The starting design was a nanobody (VHH) with no settled position on its target, a helix-turn-helix domain-containing protein from Sphingomonadales.

Target: MAQTATNQGLKEMQRKTLKVKEVAQALGISRTTIYKLISQGELQRIKLGASTLIAAESVDALLQRHAV

Starting nanobody: DVQLVESGGGLVQAGGSLGLSCAASGTDFKPVAMGWYRQAPGKQREMVATSFIFSSAKYADSAKGRFTISRDNAKNTVYLQMNSLKPEDTAVYYCNYLYGQGGLKLQSYWGQGTQVTVSS

Backbone model:
Amino acid sequence: MAQTATNQGLKEMQRKTLKVKEVAQALGISRTTIYKLISQGELQRIKLGASTLIAAESVDALLQRHAV
Amino acid sequence: DVQLVESGGGLVQAGGSLGLSCAASGTDFKPVAMGWYRQAPGKQREMVATSFIFSSAKYADSAKGRFTISRDNAKNTVYLQMNSLKPEDTAVYYCNYLYGQGGLKLQSYWGQGTQVTVSS
Repeated sequence: MAQTATNQGLKEMQRKTLKVKEVAQALGISRTTIYKLISQGELQRIKLGASTLIAAESVDALLQRHAV
Repeated sequence: DVQLVESGGGLVQAGGSLGLSCAASGTDFKPVAMGWYRQAPGKQREMVATSFIFSSAKYADSAKGRFTISRDNAKNTVYLQMNSLKPEDTAVYYCNYLYGQGGLKLQSYWGQGTQVTVSS
């Protein structure tokens, strides 16, 4: 069984998941770009039932790589 | 254009505390990250703490346990509470706001910097 971000919320650091729409709106990029980033390993997808979510820490890492 | 106004720097004795603030104006867009960097004489600028829009803050190892970043999104303001200050924390502290512009073209804005001096 694969780990999910929601099952890890009681460890030393609380983790969050985000909806694809939320990330798209905040970054000003398309949903297509988000799925491209997932396929490239730049964002981490989390499946929760039928829903596709994004690991918040992977968004942080992406922002850090593009901040100059 | 985006304008950043910093305040709170000064002179403090080792073991003391200072609070910094930085307010952004000139845009209706929300930043994707707000943070604090510092640069001591002769050194490269380094990240101290960053508050990302979707997750908890990240800290440099030198700041963990002593500094706390917080934000007030309604006021577009980021804060840095610095406790247990050491002489090696002496530096010019800069606030930095990061904005998304689509296509991962991120725009970075910097404050003028505020001097923090910690005497032994």

All structures and changes in binding described here came from prediction, not experiment. Each step edited the parent, meaning the best design up to that point. Edited residues are always the nanobody's, and numbering runs sequentially along each chain rather than following an antibody scheme.

## Step 1

The first edits were I53→A and F54→W in CDR2, with G100→R in CDR3. None of the old residues had a definable partner. The variant was inferior by the score and was dropped. It also lacked a reliable pose, so contacts could not explain the result.

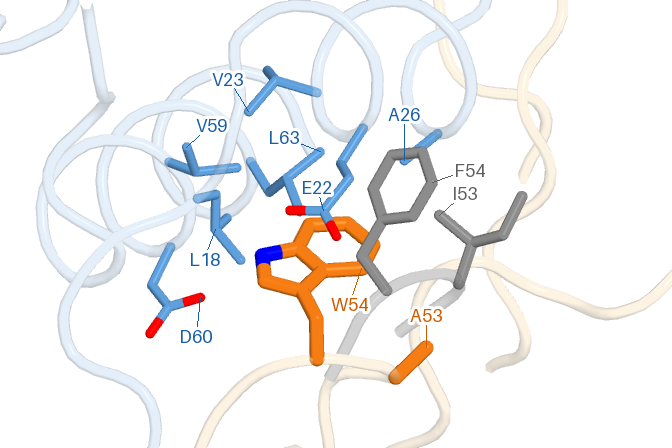
F54→W and I53→A near target L18, A26 and V59, with old side chains gray, new ones orange and target residues blue. Throughout, dashed lines are the polar contacts of just the one model drawn; the text counts only contacts that most of the models share.

## Step 2

S56→Q and K58→S changed two polar CDR2 residues of the unplaced parent, while G100→L added a hydrophobic side chain. Together they were predicted to impair binding, and the placement stayed uncertain.

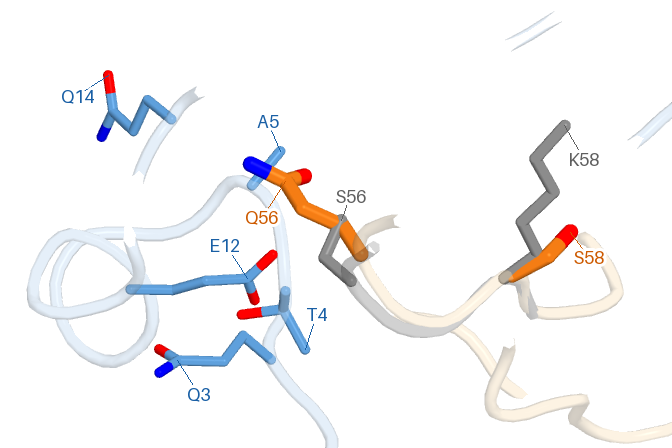
S56→Q and K58→S near target Q3, E12 and Q14, with the old binder laid onto the new pose.

## Step 3

F54→H made a CDR2 ring more polar, and L106→F put a ring into CDR3, at positions without known contacts. By the score, the variant was about level with the parent, which was kept. No clear binding mode emerged.

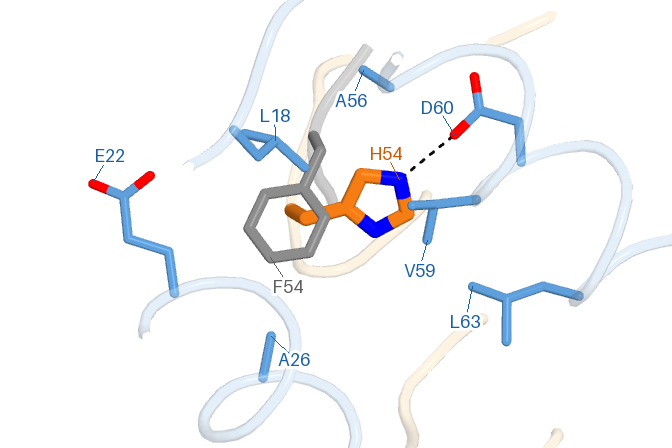
F54→H beside target L18, A26 and D60.

## Step 4

S55→W enlarged a CDR2 residue, while L98→G and L104→R removed two CDR3 leucines, all without assigned partners. This combination was inferior by the score. Losing the leucines may have mattered, but there was no dependable structure to check that against.

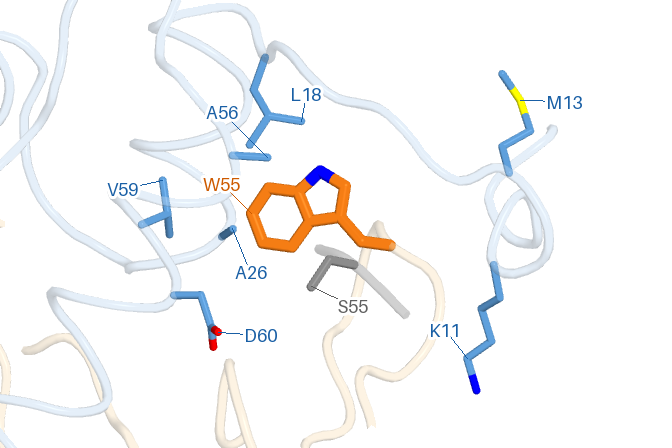
S55→W near target K11, M13 and D60.

## Step 5

V32→L lengthened a CDR1 side chain, and S108→P constrained the CDR3 backbone. Neither old residue had an established contact. The pair was predicted to improve binding, and the variant became the parent.

A defined pose now appeared, with the nanobody's L32 against target L27 and L63. Leucine's extra reach plausibly suited this hydrophobic patch. P108 made no consistent contact, but it could have helped by shaping its loop, so neither edit could take sole credit.

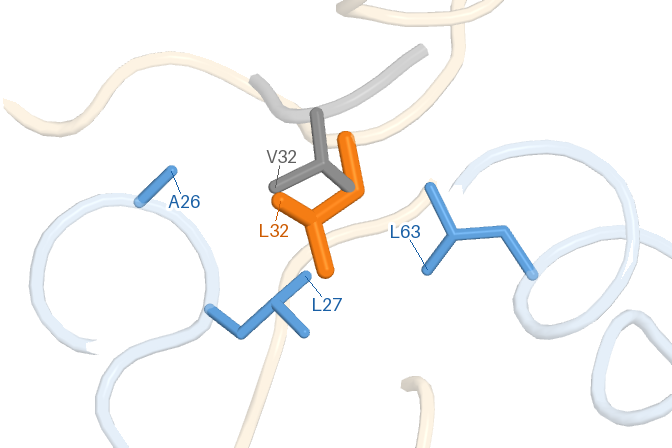
V32→L beside target A26, L27 and L63.

## Step 6

F54→L, G100→N and L104→Y came together. F54 had rested on target L18, A26 and V59, with a backbone hydrogen bond to D60. G100 had no stable partner, and L104 lay against target L37, L62 and H66. The variant was far superior by the score and was carried forward.

The pose shifted. L54 met target L18, V23 and A26, N100 hydrogen-bonded to the backbone of target L27 and G28, and Y104 covered target I29, T33 and L37. Elsewhere, the nanobody's Y37 bonded to target Q64, its N96 bonded to the backbone of target A67, and its I53 reached target A26. Its S55 lost a backbone bond to target D60, and its L98 and L106 left target A67.

Asparagine's amide can pair with exposed backbone at a helix end, and tyrosine offers a broad face to a partly polar patch. Both probably helped, although the three edits and the movement could not be separated.

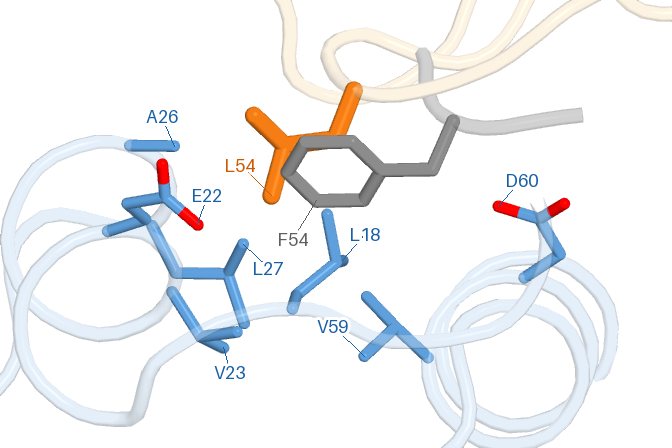
F54→L among target L18, V23, A26 and V59.

## Step 7

CDR3 received L98→F, G103→D and Y104→S. L98 had touched target L63 and H66, G103 had grazed target G28 and I29, and Y104 had covered target I29, T33 and L37. The edits were predicted to impair binding greatly, and the pose became undefined. Serine probably could not replace the ring's packing, while the two larger residues may have crowded the interface.

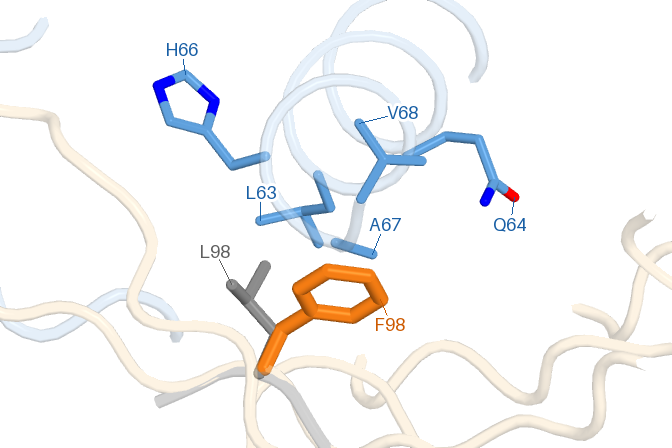
L98→F near target L63, H66 and A67, with the variant laid onto the parent's pose.

## Step 8

The edits were L54→I, S55→N, N100→G and L106→V. L54 had occupied the patch around target L18, S55 had hydrogen-bonded to target D60, N100 had held the target backbone, and L106 had leaned on target H66. The result was far inferior by the score, with no reliable placement. Glycine cannot make the amide's bonds, and the β-branched isoleucine and valine may have fitted less well than leucine.

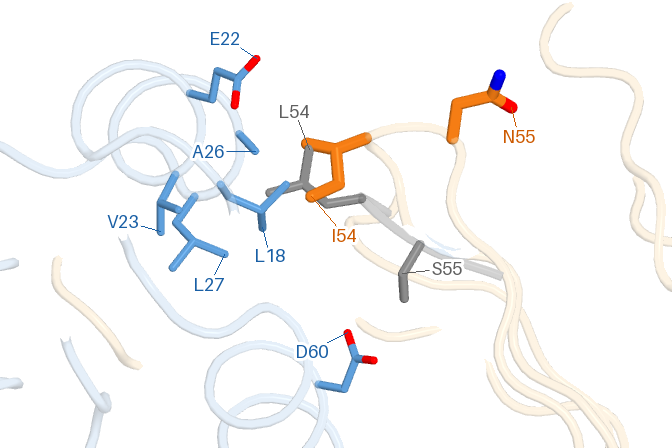
L54→I and S55→N near target L18, A26 and D60.

## Step 9

This step combined L32→S, F52→R, I53→V and Y104→L. On the target, L32 had contacted L27 and L63; F52 had contacted D60, L63 and Q64; I53 had met A26; and Y104 had covered the I29 patch. Binding was predicted to be severely impaired. No clear pose survived, perhaps because several packing surfaces shrank or turned polar at once.

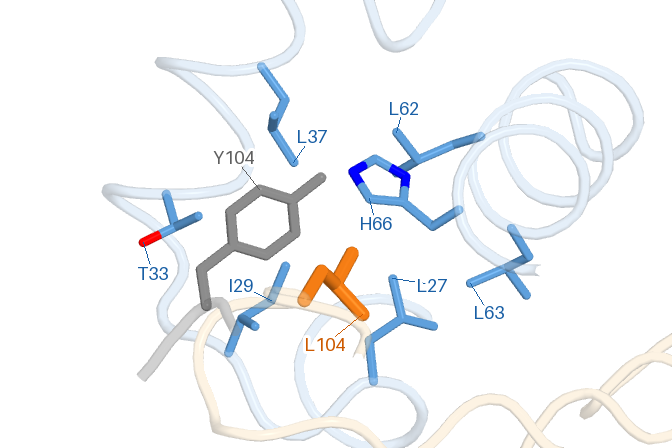
Y104→L near target I29, T33 and L37, with the variant laid onto the parent's pose.

## Step 10

K30→R, S55→G, A57→T and Q107→R spanned all three CDRs. Of the old residues, only S55 had a steady contact, its hydrogen bond to target D60. The variant was superior by the score and became the parent.

None of the new residues consistently touched the target. Instead, the nanobody's S56 took over the bond to target D60, its L54 exchanged target V23 and A26 for V59, and its I53 left target A26. Glycine may have let CDR2 settle differently, but the contacts did not reveal which edit helped.

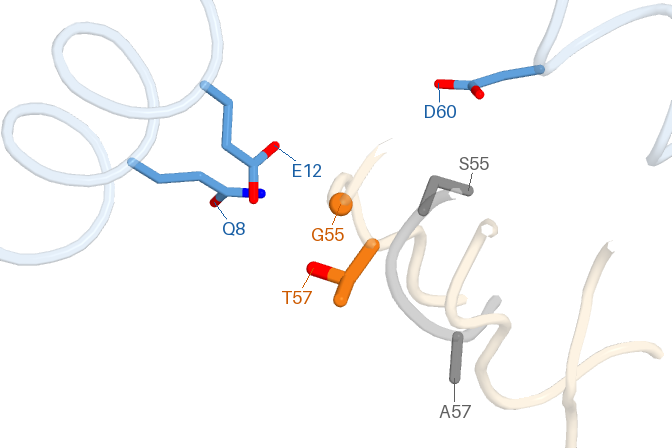
S55→G and A57→T near target Q8, E12 and D60.

## Step 11

Next came F52→L, S56→A, N96→E and Y104→P. F52 had lain across target D60, L63 and Q64, and Y104 across the I29 patch. S56 had bonded to target D60, and N96 to the backbone of target A67. The set was predicted to impair binding sharply and gave no trustworthy pose. Likely costs included losing two rings and the serine hydroxyl, and proline may have distorted CDR3.

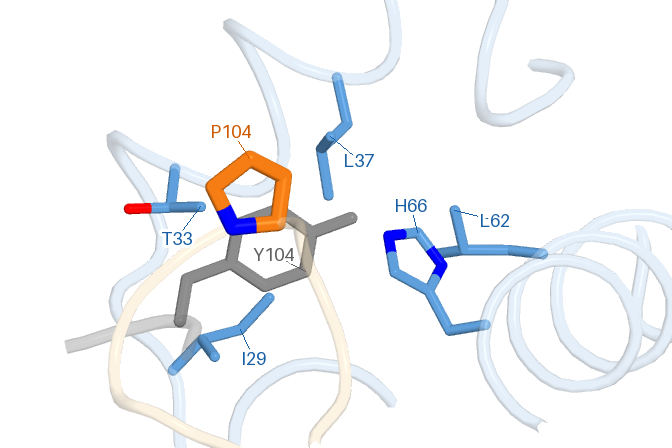
Y104→P near target I29, T33 and L37, with the variant laid onto the parent's pose.

## Step 12

L54→N, Y104→W and L106→F altered three packing residues. L54 had nestled among target L18, A56 and V59, Y104 against the I29 patch, and L106 against target H66. The variant was far inferior by the score and could not be placed with confidence. Asparagine was probably too polar for its site, and the larger rings may not have fitted.

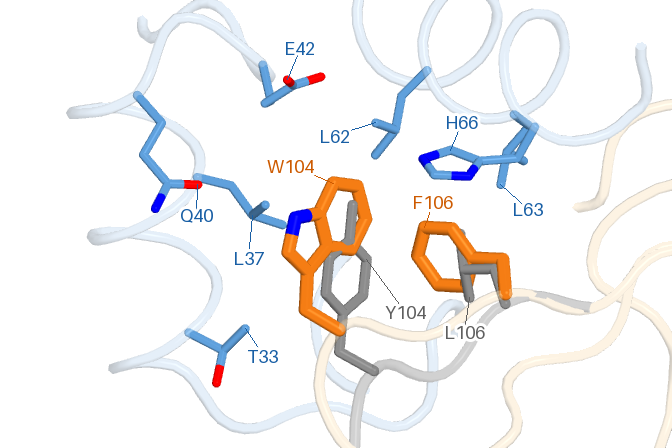
Y104→W and L106→F near target T33, L37 and H66.

## Step 13

L32→V restored the original valine, alongside S56→K and N100→W. L32 had bridged target L27 and L63, while S56 and N100 had bonded to target D60 and the L27–G28 backbone, respectively. These edits were predicted to impair binding heavily, leaving the pose unresolved. Valine may have fallen short of its patch, and the two bulky residues probably could not reproduce the compact hydrogen bonds, despite lysine's favorable charge for an aspartate.

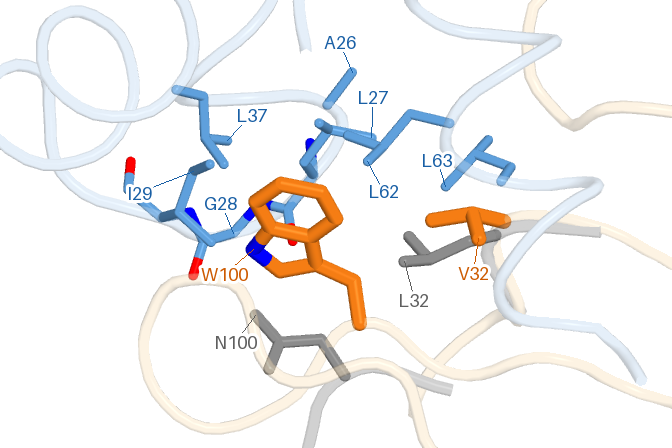
N100→W and L32→V near target L27, G28 and L63, with the variant laid onto the parent's pose.

## Step 14

F52→N and L98→V shrank two residues that shared target L63. F52 had also touched target D60 and Q64, and L98 target H66. By the score, the variant was far inferior.

A pose persisted, with N52 bonding to target D60 and touching L63, and V98 meeting target H66 and A67. The nanobody's S56 lost its bond, while its A33 and L54 gained packing and its K58 formed a salt bridge with target E57. The new contacts apparently did not repay the reduced hydrophobic cover around target L63.

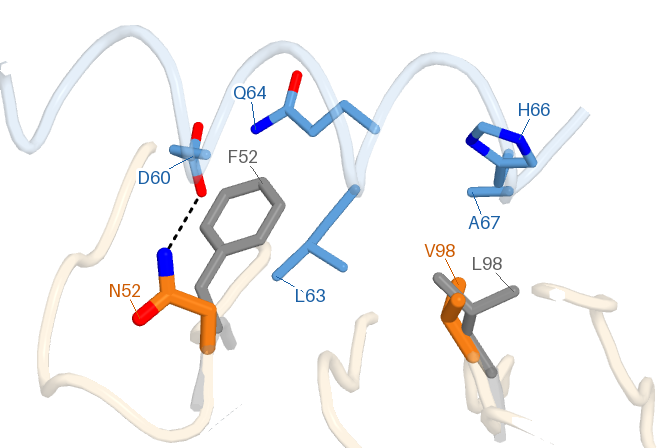
F52→N and L98→V beside target D60, L63 and H66.

## Step 15

L54→F and Y104→L restored two starting residues, accompanied by Q101→E. L54 had met target L18, A56 and V59, Y104 had covered the I29 patch, and Q101 had no regular partner. The combination was predicted to impair binding greatly.

F54 spread over target L18, E22, V23, A26 and V59, L104 touched only target L27, and E101 remained unengaged. The nanobody's Y37 and T50 lost their bonds to target Q64, as did its N96 to target A67. Phenylalanine's wider contact may thus have come with a poorer overall seating, although the added charge could also have contributed.

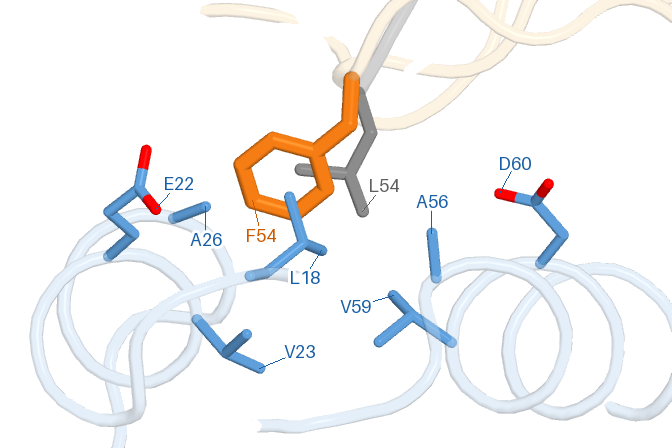
L54→F among target L18, E22, V23, A26 and V59.

## Step 16

F52→R, S56→R and Y104→R introduced three arginines, together with N100→L. F52 and Y104 had packed around target L63 and I29, respectively, while S56 and N100 had bonded to target D60 and the L27–G28 backbone. The variant was far inferior by the score and had no settled pose. Charged groups probably suited the packing sites poorly, and leucine's side chain cannot hydrogen-bond.

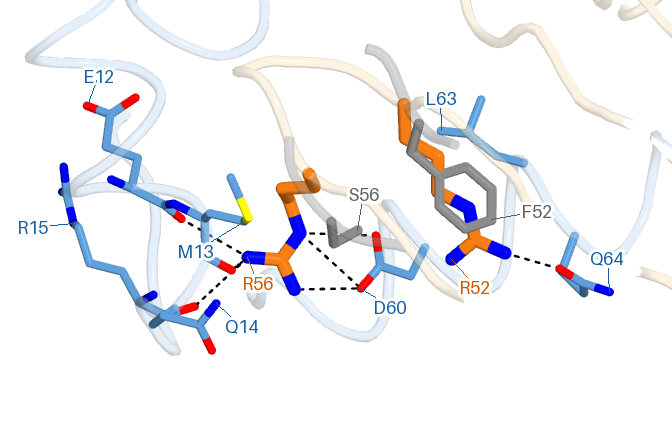
S56→R and F52→R near target R15, D60, L63 and Q64.

## Step 17

The edits were L32→N, G55→R and Y104→G. L32 had rested on target L27 and L63, and Y104 on target I29, T33 and L37, whereas G55 had no lasting contact. Binding was predicted to be strongly impaired, and the placement became uncertain. Stripping two hydrophobic contacts was a likely cause, perhaps compounded by a less flexible CDR2.

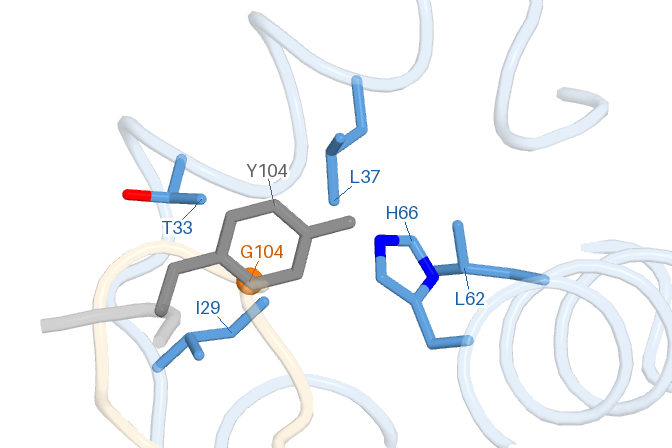
Y104→G near target I29, T33 and L37, with the variant laid onto the parent's pose.

## Step 18

L32→H, F52→W and L98→F changed three residues that had surrounded target L63, while L54→I reshaped the one beside target L18, A56 and V59. The variant proved far inferior by the score. With no dependable pose, crowding by the new rings was only a plausible explanation.

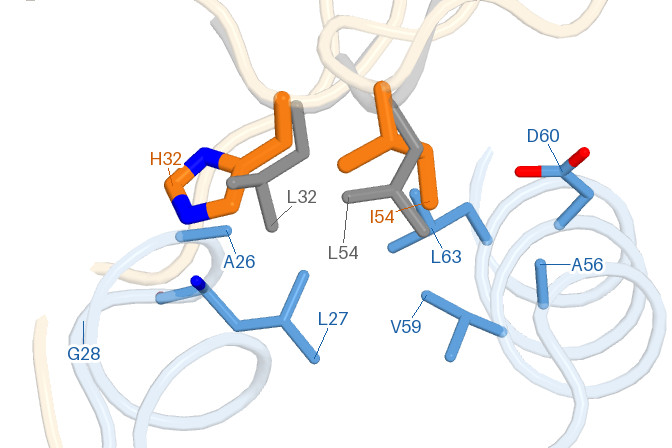
L54→I and L32→H near target L27, V59 and L63, with the variant laid onto the parent's pose.

## The resulting design

The best design was the one from step 10, far superior to the start by the score and with a confidently predicted interface. It carried V32→L and S108→P from step 5; F54→L, G100→N and L104→Y from step 6; and K30→R, S55→G, A57→T and Q107→R from step 10.

Final nanobody: DVQLVESGGGLVQAGGSLGLSCAASGTDFRPLAMGWYRQAPGKQREMVATSFILGSTKYADSAKGRFTISRDNAKNTVYLQMNSLKPEDTAVYYCNYLYNQGGYKLRPYWGQGTQVTVSS

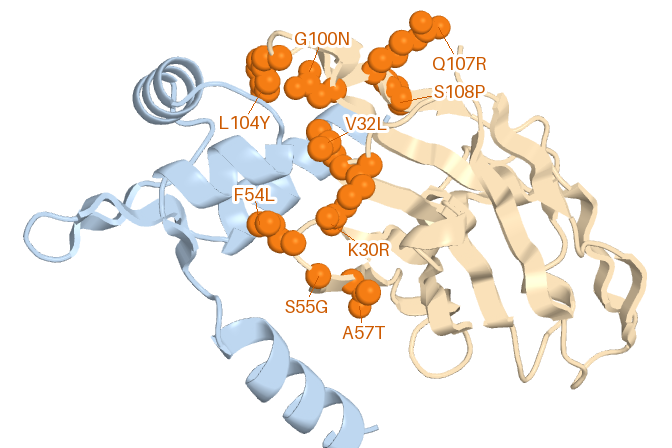
The whole final complex, with the target pale blue, the binder pale orange and side chains that differ from the start as orange spheres.

## What this target wants

The predictions favored a hydrophobic core around target L63, made by the binder's L32, F52 and L98. On either side, they favored leucine at binder position 54, against target L18, A56 and V59, and tyrosine at 104, against target I29, T33 and L37. The binder's L106, P108 and framework W110 extended the packing to target H66, A67 and V68, respectively.

Neutral polar side chains supplied the modelled hydrogen bonds: binder S56 to target D60, binder Y37 and T50 to target Q64, binder N96 to the backbone of target A67, and binder N100 to that of target L27 and G28.

Because edits always came in groups, preferences at single positions remained inferences. With that caution, the predictions favored keeping the core leucines and both rings at 52 and 104, with short hydrogen-bonding residues at 56, 96 and 100. They disfavored combinations that made the packing residues smaller, charged or much bulkier, or that traded those short polar residues for long or nonpolar ones.